A minibinder against a metal-sulfur cluster assembly factor

The target was a metal-sulfur cluster assembly factor, or possibly one domain of it, from the bacterial candidate phyla. Its site comprised an acidic strand, a neighboring helix and nearby loops.

Target sequence: MEKKTKYNFGEKHLYYKILNRVLDPELGIGVADMGLIYDVKVDKKGFAHVVMTLTSMGCPLAPDIAADIDSIMRTTKGVKDVDIEVVWDPPWTPDKMKPEIKEMLFGC

Starting binder sequence: SEAELERRLEEEFRRPFEEIKRREQEDPQAAAERLRQMRLRLSELEGEADEAGARRVRALKAEIQAEKFRLFAETQRRLAAQQ

The two are predicted to dock like this:
Amino acid sequence: MEKKTKYNFGEKHLYYKILNRVLDPELGIGVADMGLIYDVKVDKKGFAHVVMTLTSMGCPLAPDIAADIDSIMRTTKGVKDVDIEVVWDPPWTPDKMKPEIKEMLFGC
Amino acid sequence: SEAELERRLEEEFRRPFEEIKRREQEDPQAAAERLRQMRLRLSELEGEADEAGARRVRALKAEIQAEKFRLFAETQRRLAAQQ
């Protein structure tokens, strides 16, 4: 397993808003706002590679979340194919959430 | 040619794909990465093929994608059962 040296994803990323239409089923919050998306790259042939994580291993809804991300990316202009990579390092923490959402949920 | 594409699909992709499936539970993350890489190589082959060949390549890419999702779902189910 080779660790990527830098993930680059945030509110100004081209795919942030469309990925954020996929909701975390427990909280009803967009997966991008949740900080679940670590990286998205689309090459010149339209092949998308999404690196994502989840709040915990063994979540029974994880396959549904990944499938929804795959599906919404395939509807995006210029995207011909999609690969989803689920990683556990770095682990997700609440600090990865959009600050306004974190404050709404946790008061800080 | 059609015959050359068929041989390449069988030898370079279908046989390794079946091997990965037989052993995927030994290291699911490694299997998922091998399947992802196989789809990238198939995308290159798709670009070399005519329309009929590209359709066949796309069908195999879809089979591999379905297996990646099945493997992920099975892995999550096993982890949930351990908790």

All structures and outcomes here were computed, and none was measured.

The 83-residue binder engaged through its second helix, including Arg36 and Arg39, and its third, including Lys61 through Ala80. Its basic side chains met the target's Asp81 and Asp83, while its Phe69 and Phe72 lay against the target helix. Each trial altered the best binder so far, called the template.

In trial 1, Leu40Phe and Leu79Arg made binding far less likely, by the model. Phe40 reached the target's Phe47, and Arg79 rested on target Met57 as leucine had, while binder Gln76 switched backbone partners in that loop. These contacts did not explain the decline.

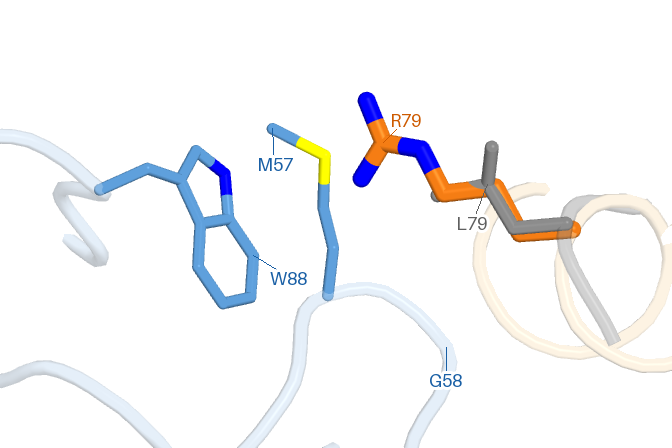
Leu79Arg near target Met57, Gly58 and Trp88, with the old side chain gray, the new one orange and target residues blue. In every panel, a dashed line is a polar contact in that particular model; the description keeps to bonds found in a majority of the models.

Trial 2 combined Gln29Glu, Glu33Gln, Arg39Leu and Ala80Leu, and the predicted chance of binding fell sharply. No reliable complex emerged. Leucine could not reproduce Arg39's salt bridges to target Asp81 and Asp83, one plausible cost among four changes.

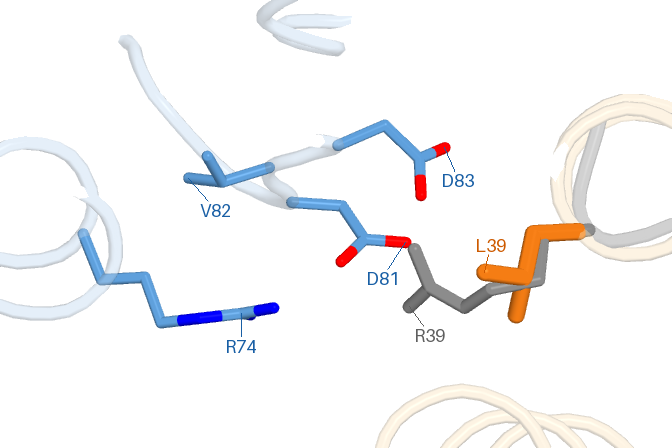
Arg39Leu, laid onto the template's pose, near target Arg74, Asp81 and Asp83.

With Arg39Glu and Glu44Lys, trial 3 was far less likely to bind, by the model, and its placement was uncertain. Both charge reversals may have brought repulsion: Glu39 with the target's aspartates, and Lys44 with target Lys45, which Glu44 had grazed.

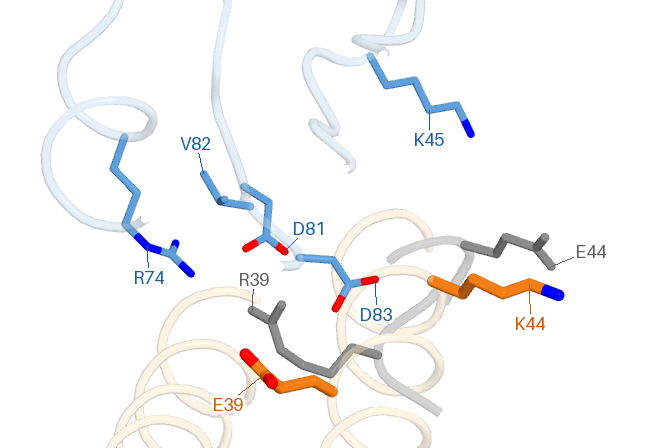
Arg39Glu and Glu44Lys near target Lys45, Asp81 and Asp83.

Trial 4 introduced Arg36Asn, Gly47Glu, Phe72Tyr and Leu79Arg, and the model judged binding more likely. Glu47 formed a salt bridge to target Lys45, where glycine had made no steady contact. The ring at position 72 left target Ala62 and Pro63 for Glu85 and Trp88, kept Val86, and, now bearing a hydroxyl, hydrogen-bonded to the Ile84 backbone. Arg79 lay against target Trp88, whereas Asn36 only brushed the strand. The new polar bonds plausibly helped, though no substitution was isolated. All four entered the template.

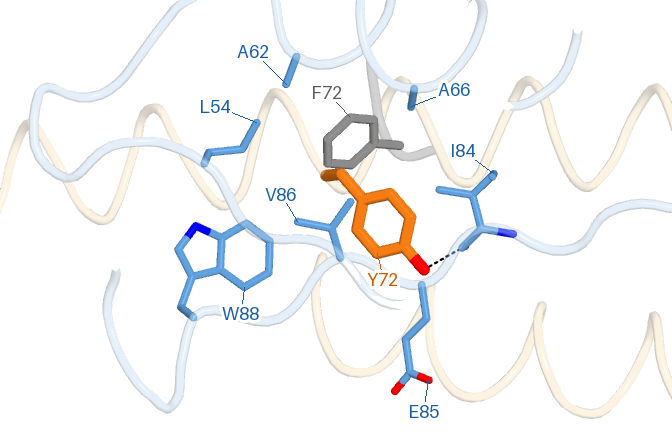
Phe72Tyr near target Ile84, Glu85, Val86 and Trp88.

Gln65Asn and Tyr72Arg, in trial 5, left the design far less likely to bind in the prediction, with no dependable pose. The shorter asparagine may have failed to reach Gln65's hydrogen-bond partners, target Asp70 and the strand backbone. Arginine also removed the ring that had covered target Val86 and Trp88.

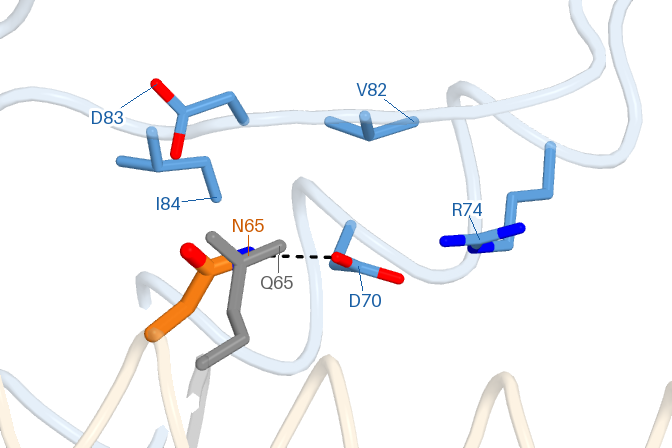
Gln65Asn near target Asp70, Val82 and Ile84.

Trial 6 made Gln29Glu, Gln65Lys, Glu67Gln and Gln76Trp; modelled binding became much less likely. The geometry was unresolved. Gln76 had hydrogen-bonded to target Trp88 and the Thr55 backbone, in a niche perhaps too tight for tryptophan, and Gln65's bonding amide was also gone.

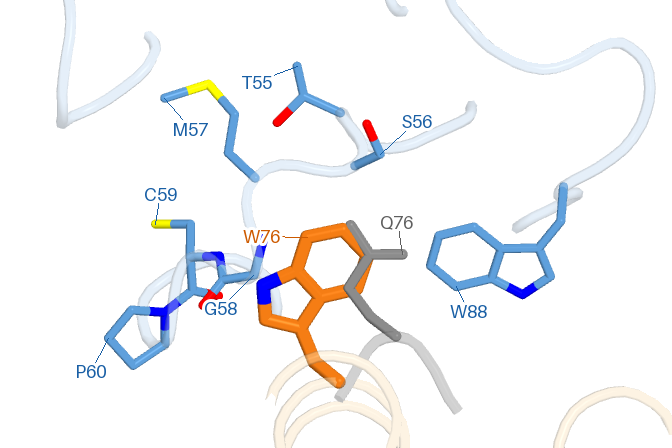
Gln76Trp near target Thr55, Gly58 and Trp88.

The model rated trial 7, Glu47Asn with Lys68Asn, far less likely to bind and could not place it securely. Neutral amides could replace neither the salt bridge from Glu47 to target Lys45 nor that from Lys68 to target Asp83, suggesting that at least one mattered.

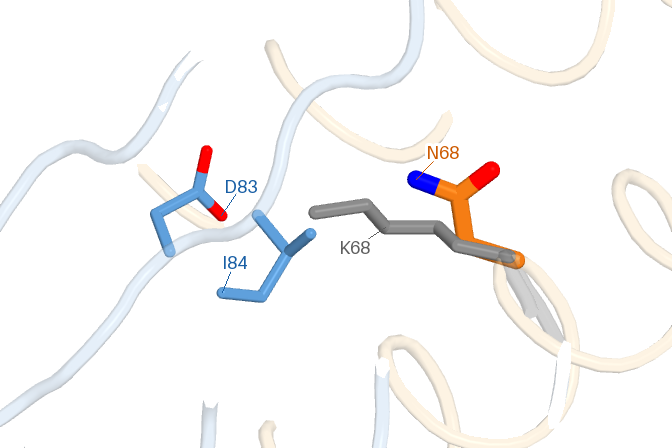
Lys68Asn, laid onto the template's pose, near target Asp83 and Ile84.

Trial 8 brought Lys61His, Lys68Arg, Ala73Val and Gln76Asn, and the computed likelihood of binding dropped steeply. Without a trustworthy structure, explanations remained tentative. Histidine probably gave up Lys61's salt bridge to target Asp81, valine may have crowded target Pro63, and asparagine shortened the reach toward the target loop.

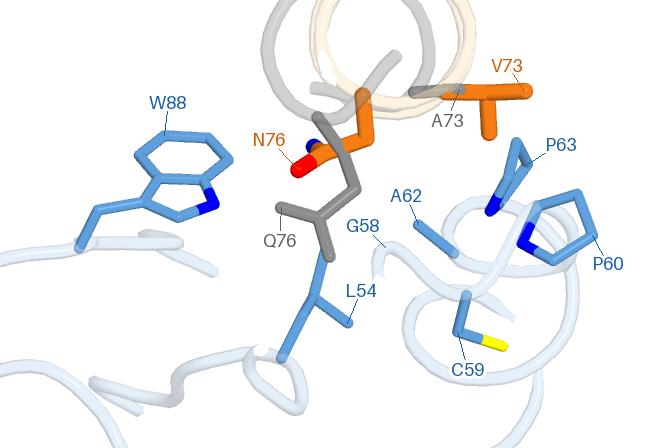
Gln76Asn and Ala73Val, laid onto the template's pose, near target Leu54, Pro63 and Trp88.

After Arg39Gln, Glu47Val, Ala73Gly and Ala80Gly in trial 9, binding was predicted to be far less likely. No clear arrangement appeared. The first two substitutions removed charges paired with target Asp81, Asp83 and Lys45, and the flexible glycines may have loosened the binder's third helix.

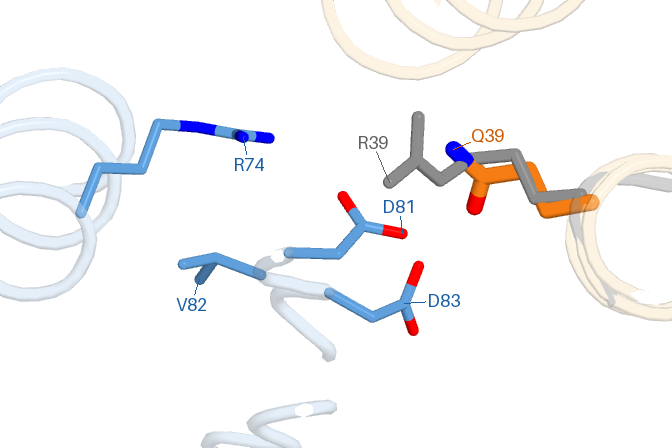
Arg39Gln, laid onto the template's pose, near target Arg74, Asp81 and Asp83.

Trial 10 carried Phe69Arg, Tyr72Leu, Ala73Glu and Arg79Leu and was much less likely to bind, by the model. Its docking was uncertain. Phe69 and Ala73 had covered nonpolar surface around target Pro63, where charges would presumably be costly to bury, and Leu72 lacked tyrosine's hydroxyl.

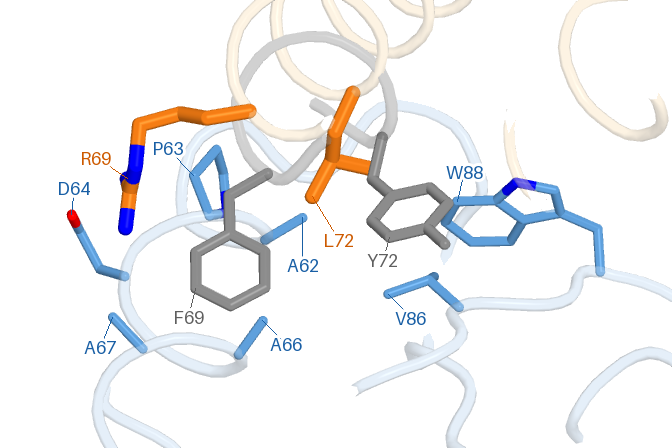
Tyr72Leu and Phe69Arg near target Pro63, Ala66, Val86 and Trp88.

In trial 11, Tyr72Met, Thr75Val, Gln76Tyr and Gln83Ser greatly lowered the modelled chance of binding, leaving no settled pose. Methionine could not keep Tyr72's hydrogen bond to target Ile84, and Tyr76 may have been too bulky beside the target loop. The binder's terminal Gln83 had only skimmed target Ser56.

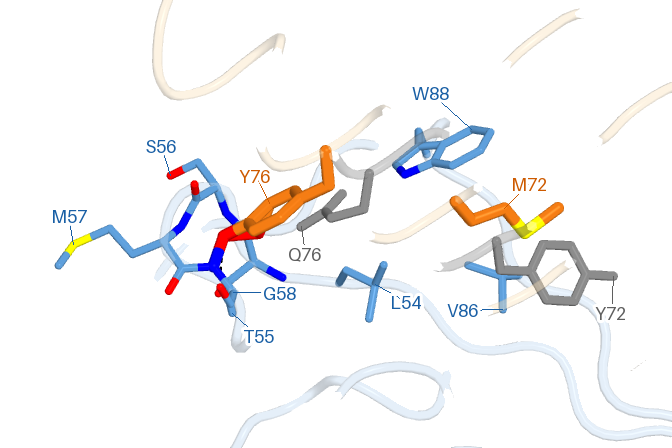
Gln76Tyr and Tyr72Met near target Thr55, Val86 and Trp88.

Trial 12 tested Arg39Tyr, Ala73Glu, Thr75Gly and Arg79Gln, a combination the model found far less likely to bind and could not position reliably. Losing two arginines and adding a glutamate probably suited the acidic site poorly, while glycine removed a side chain that had touched target Trp88.

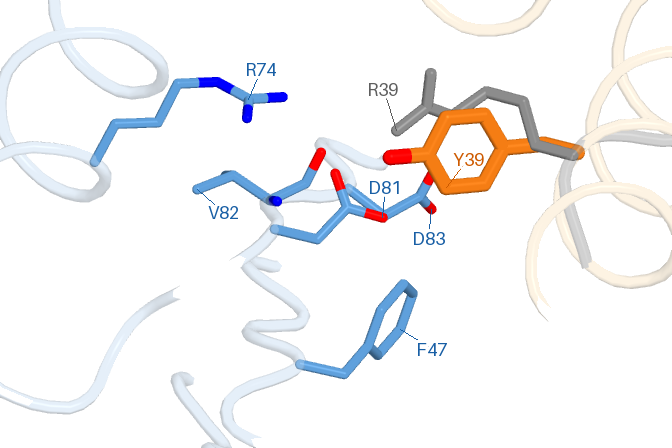
Arg39Tyr, laid onto the template's pose, near target Phe47, Asp81 and Asp83.

In trial 13, Asn36Arg and Thr75Ile made binding far more likely, by the model. Where asparagine had scarcely reached the strand, the restored arginine formed salt bridges to target Asp83 and Glu85. Isoleucine kept threonine's contact with target Trp88 but offered the ring a more hydrophobic partner. Elsewhere, binder Leu40 settled against target Phe47 and Asp83, and binder Ser43 hydrogen-bonded to target Asp81, while binder Arg39 lost its bonds to target Asp81 and Val82. Either substitution could have driven the gain, and both entered the template.

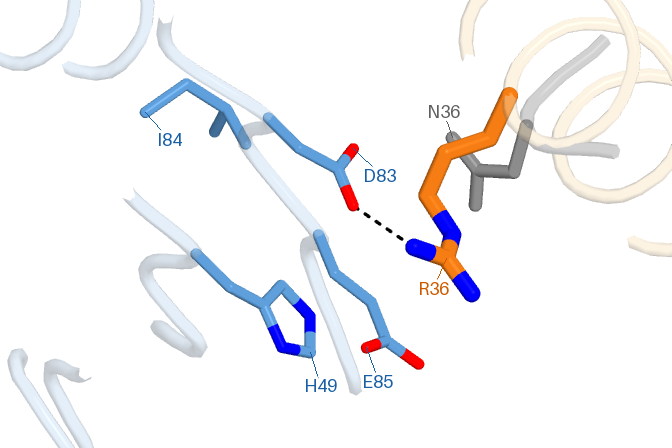
Asn36Arg near target His49, Asp83 and Glu85.

Trial 14 paired Gln29Glu with Phe69Trp, and predicted binding became far less likely. Position 29 remained at the fringe. Trp69 lost phenylalanine's contact with target Pro63, and target Trp88 lost its packing with binder Tyr72 and its hydrogen bond to binder Gln76. The larger ring may have shifted the third helix.

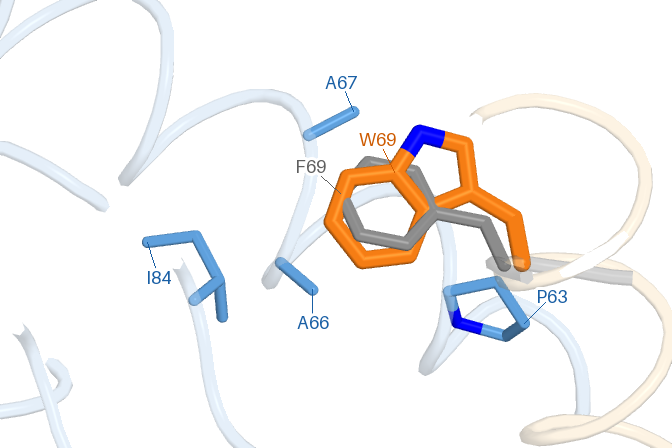
Phe69Trp near target Pro63, Ala66, Ala67 and Ile84.

Leu40Val, Lys68Ala, Phe69Arg and Ala73Lys gave trial 15 a much lower computed chance of binding, and no credible complex. Charges again replaced the nonpolar pair facing target Pro63, a likely mismatch. Ala68 also could not supply lysine's hydrogen bond to the target's Ile84 backbone.

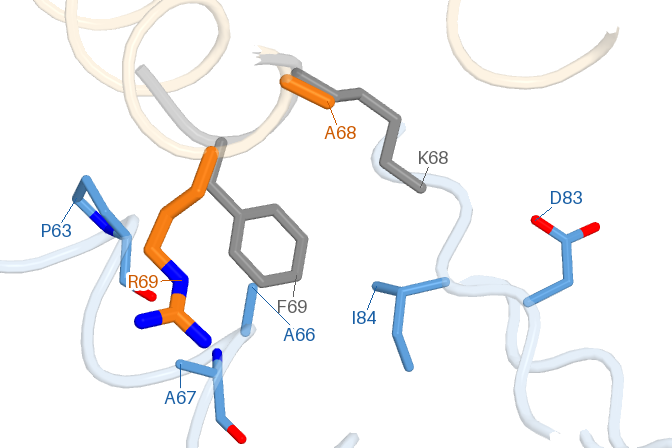
Phe69Arg and Lys68Ala, laid onto the template's pose, near target Pro63, Asp83 and Ile84.

Trial 16, with Arg36Lys, Ser43Met, Lys68Met and Tyr72Leu, was far less likely to bind according to the model, which left its orientation in doubt. Lysine kept the charge but perhaps could not span two target carboxylates as arginine had. The other substitutions each removed a group hydrogen-bonded to the target strand.

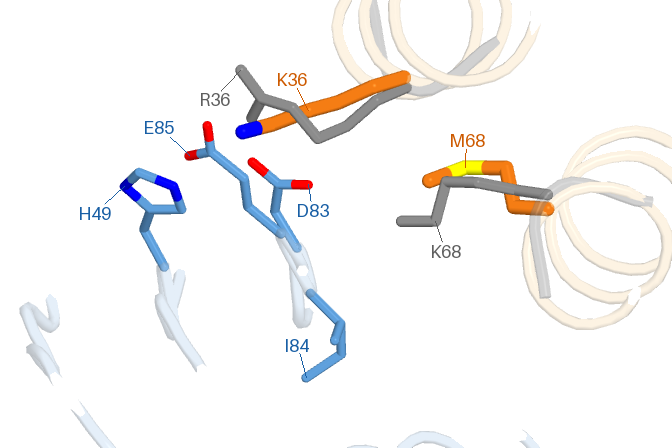
Arg36Lys and Lys68Met, laid onto the template's pose, near target Asp83, Ile84 and Glu85.

With Lys61Leu and Phe69Val in trial 17, the modelled likelihood of binding fell greatly. Leu61 lost the salt bridge to target Asp81, and Val69 touched only target Ala66, giving up Pro63, Ala67 and Ile84. Binder Arg39 regained bridges to both target aspartates, but binder Arg36, Leu40 and Ser43 lost contacts there, and the exchange apparently did not compensate.

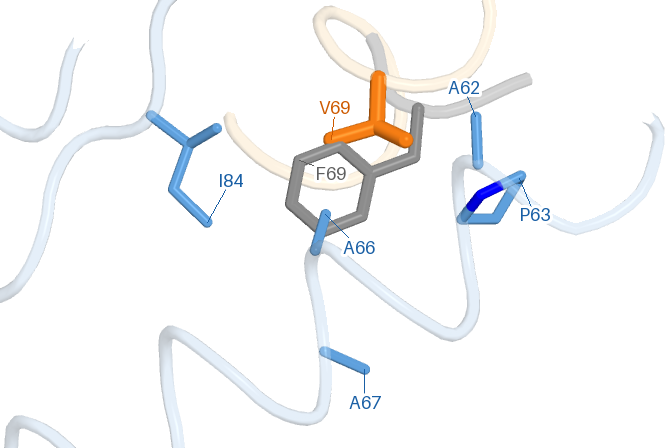
Phe69Val near target Pro63, Ala66, Ala67 and Ile84.

The best design was that of trial 13, predicted to be far more likely to bind than the start. It carried Gly47Glu, Phe72Tyr, Thr75Ile and Leu79Arg, with position 36 returned to arginine.

Final binder sequence: SEAELERRLEEEFRRPFEEIKRREQEDPQAAAERLRQMRLRLSELEEEADEAGARRVRALKAEIQAEKFRLYAEIQRRRAAQQ

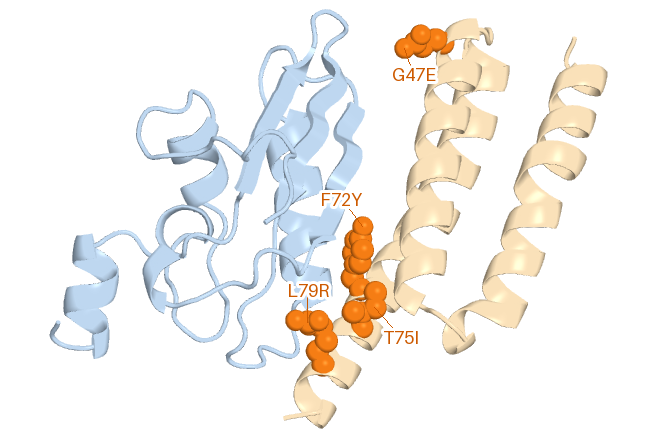
The final complex, with the target pale blue, the binder pale orange and side chains differing from the start as orange spheres.

The predictions favored complementary charges: binder Arg36 against target Asp83 and Glu85, Lys61 against target Asp81, and Glu47 against target Lys45. They favored phenylalanine at binder position 69 and alanine at 73 over the target helix, tyrosine at 72 to bond with the strand backbone, and Ile75 and Arg79 against target Trp88. The binder's polar Ser43, Gln65, Lys68 and Gln76 supplied further hydrogen bonds.

They disfavored variants that put charges at binder positions 69 or 73, resized Phe69, Gln65 or Gln76, replaced Tyr72, or stripped basic residues, including Arg39, from the face opposite the acidic strand. Because every trial combined substitutions, these preferences for individual positions remained inferences.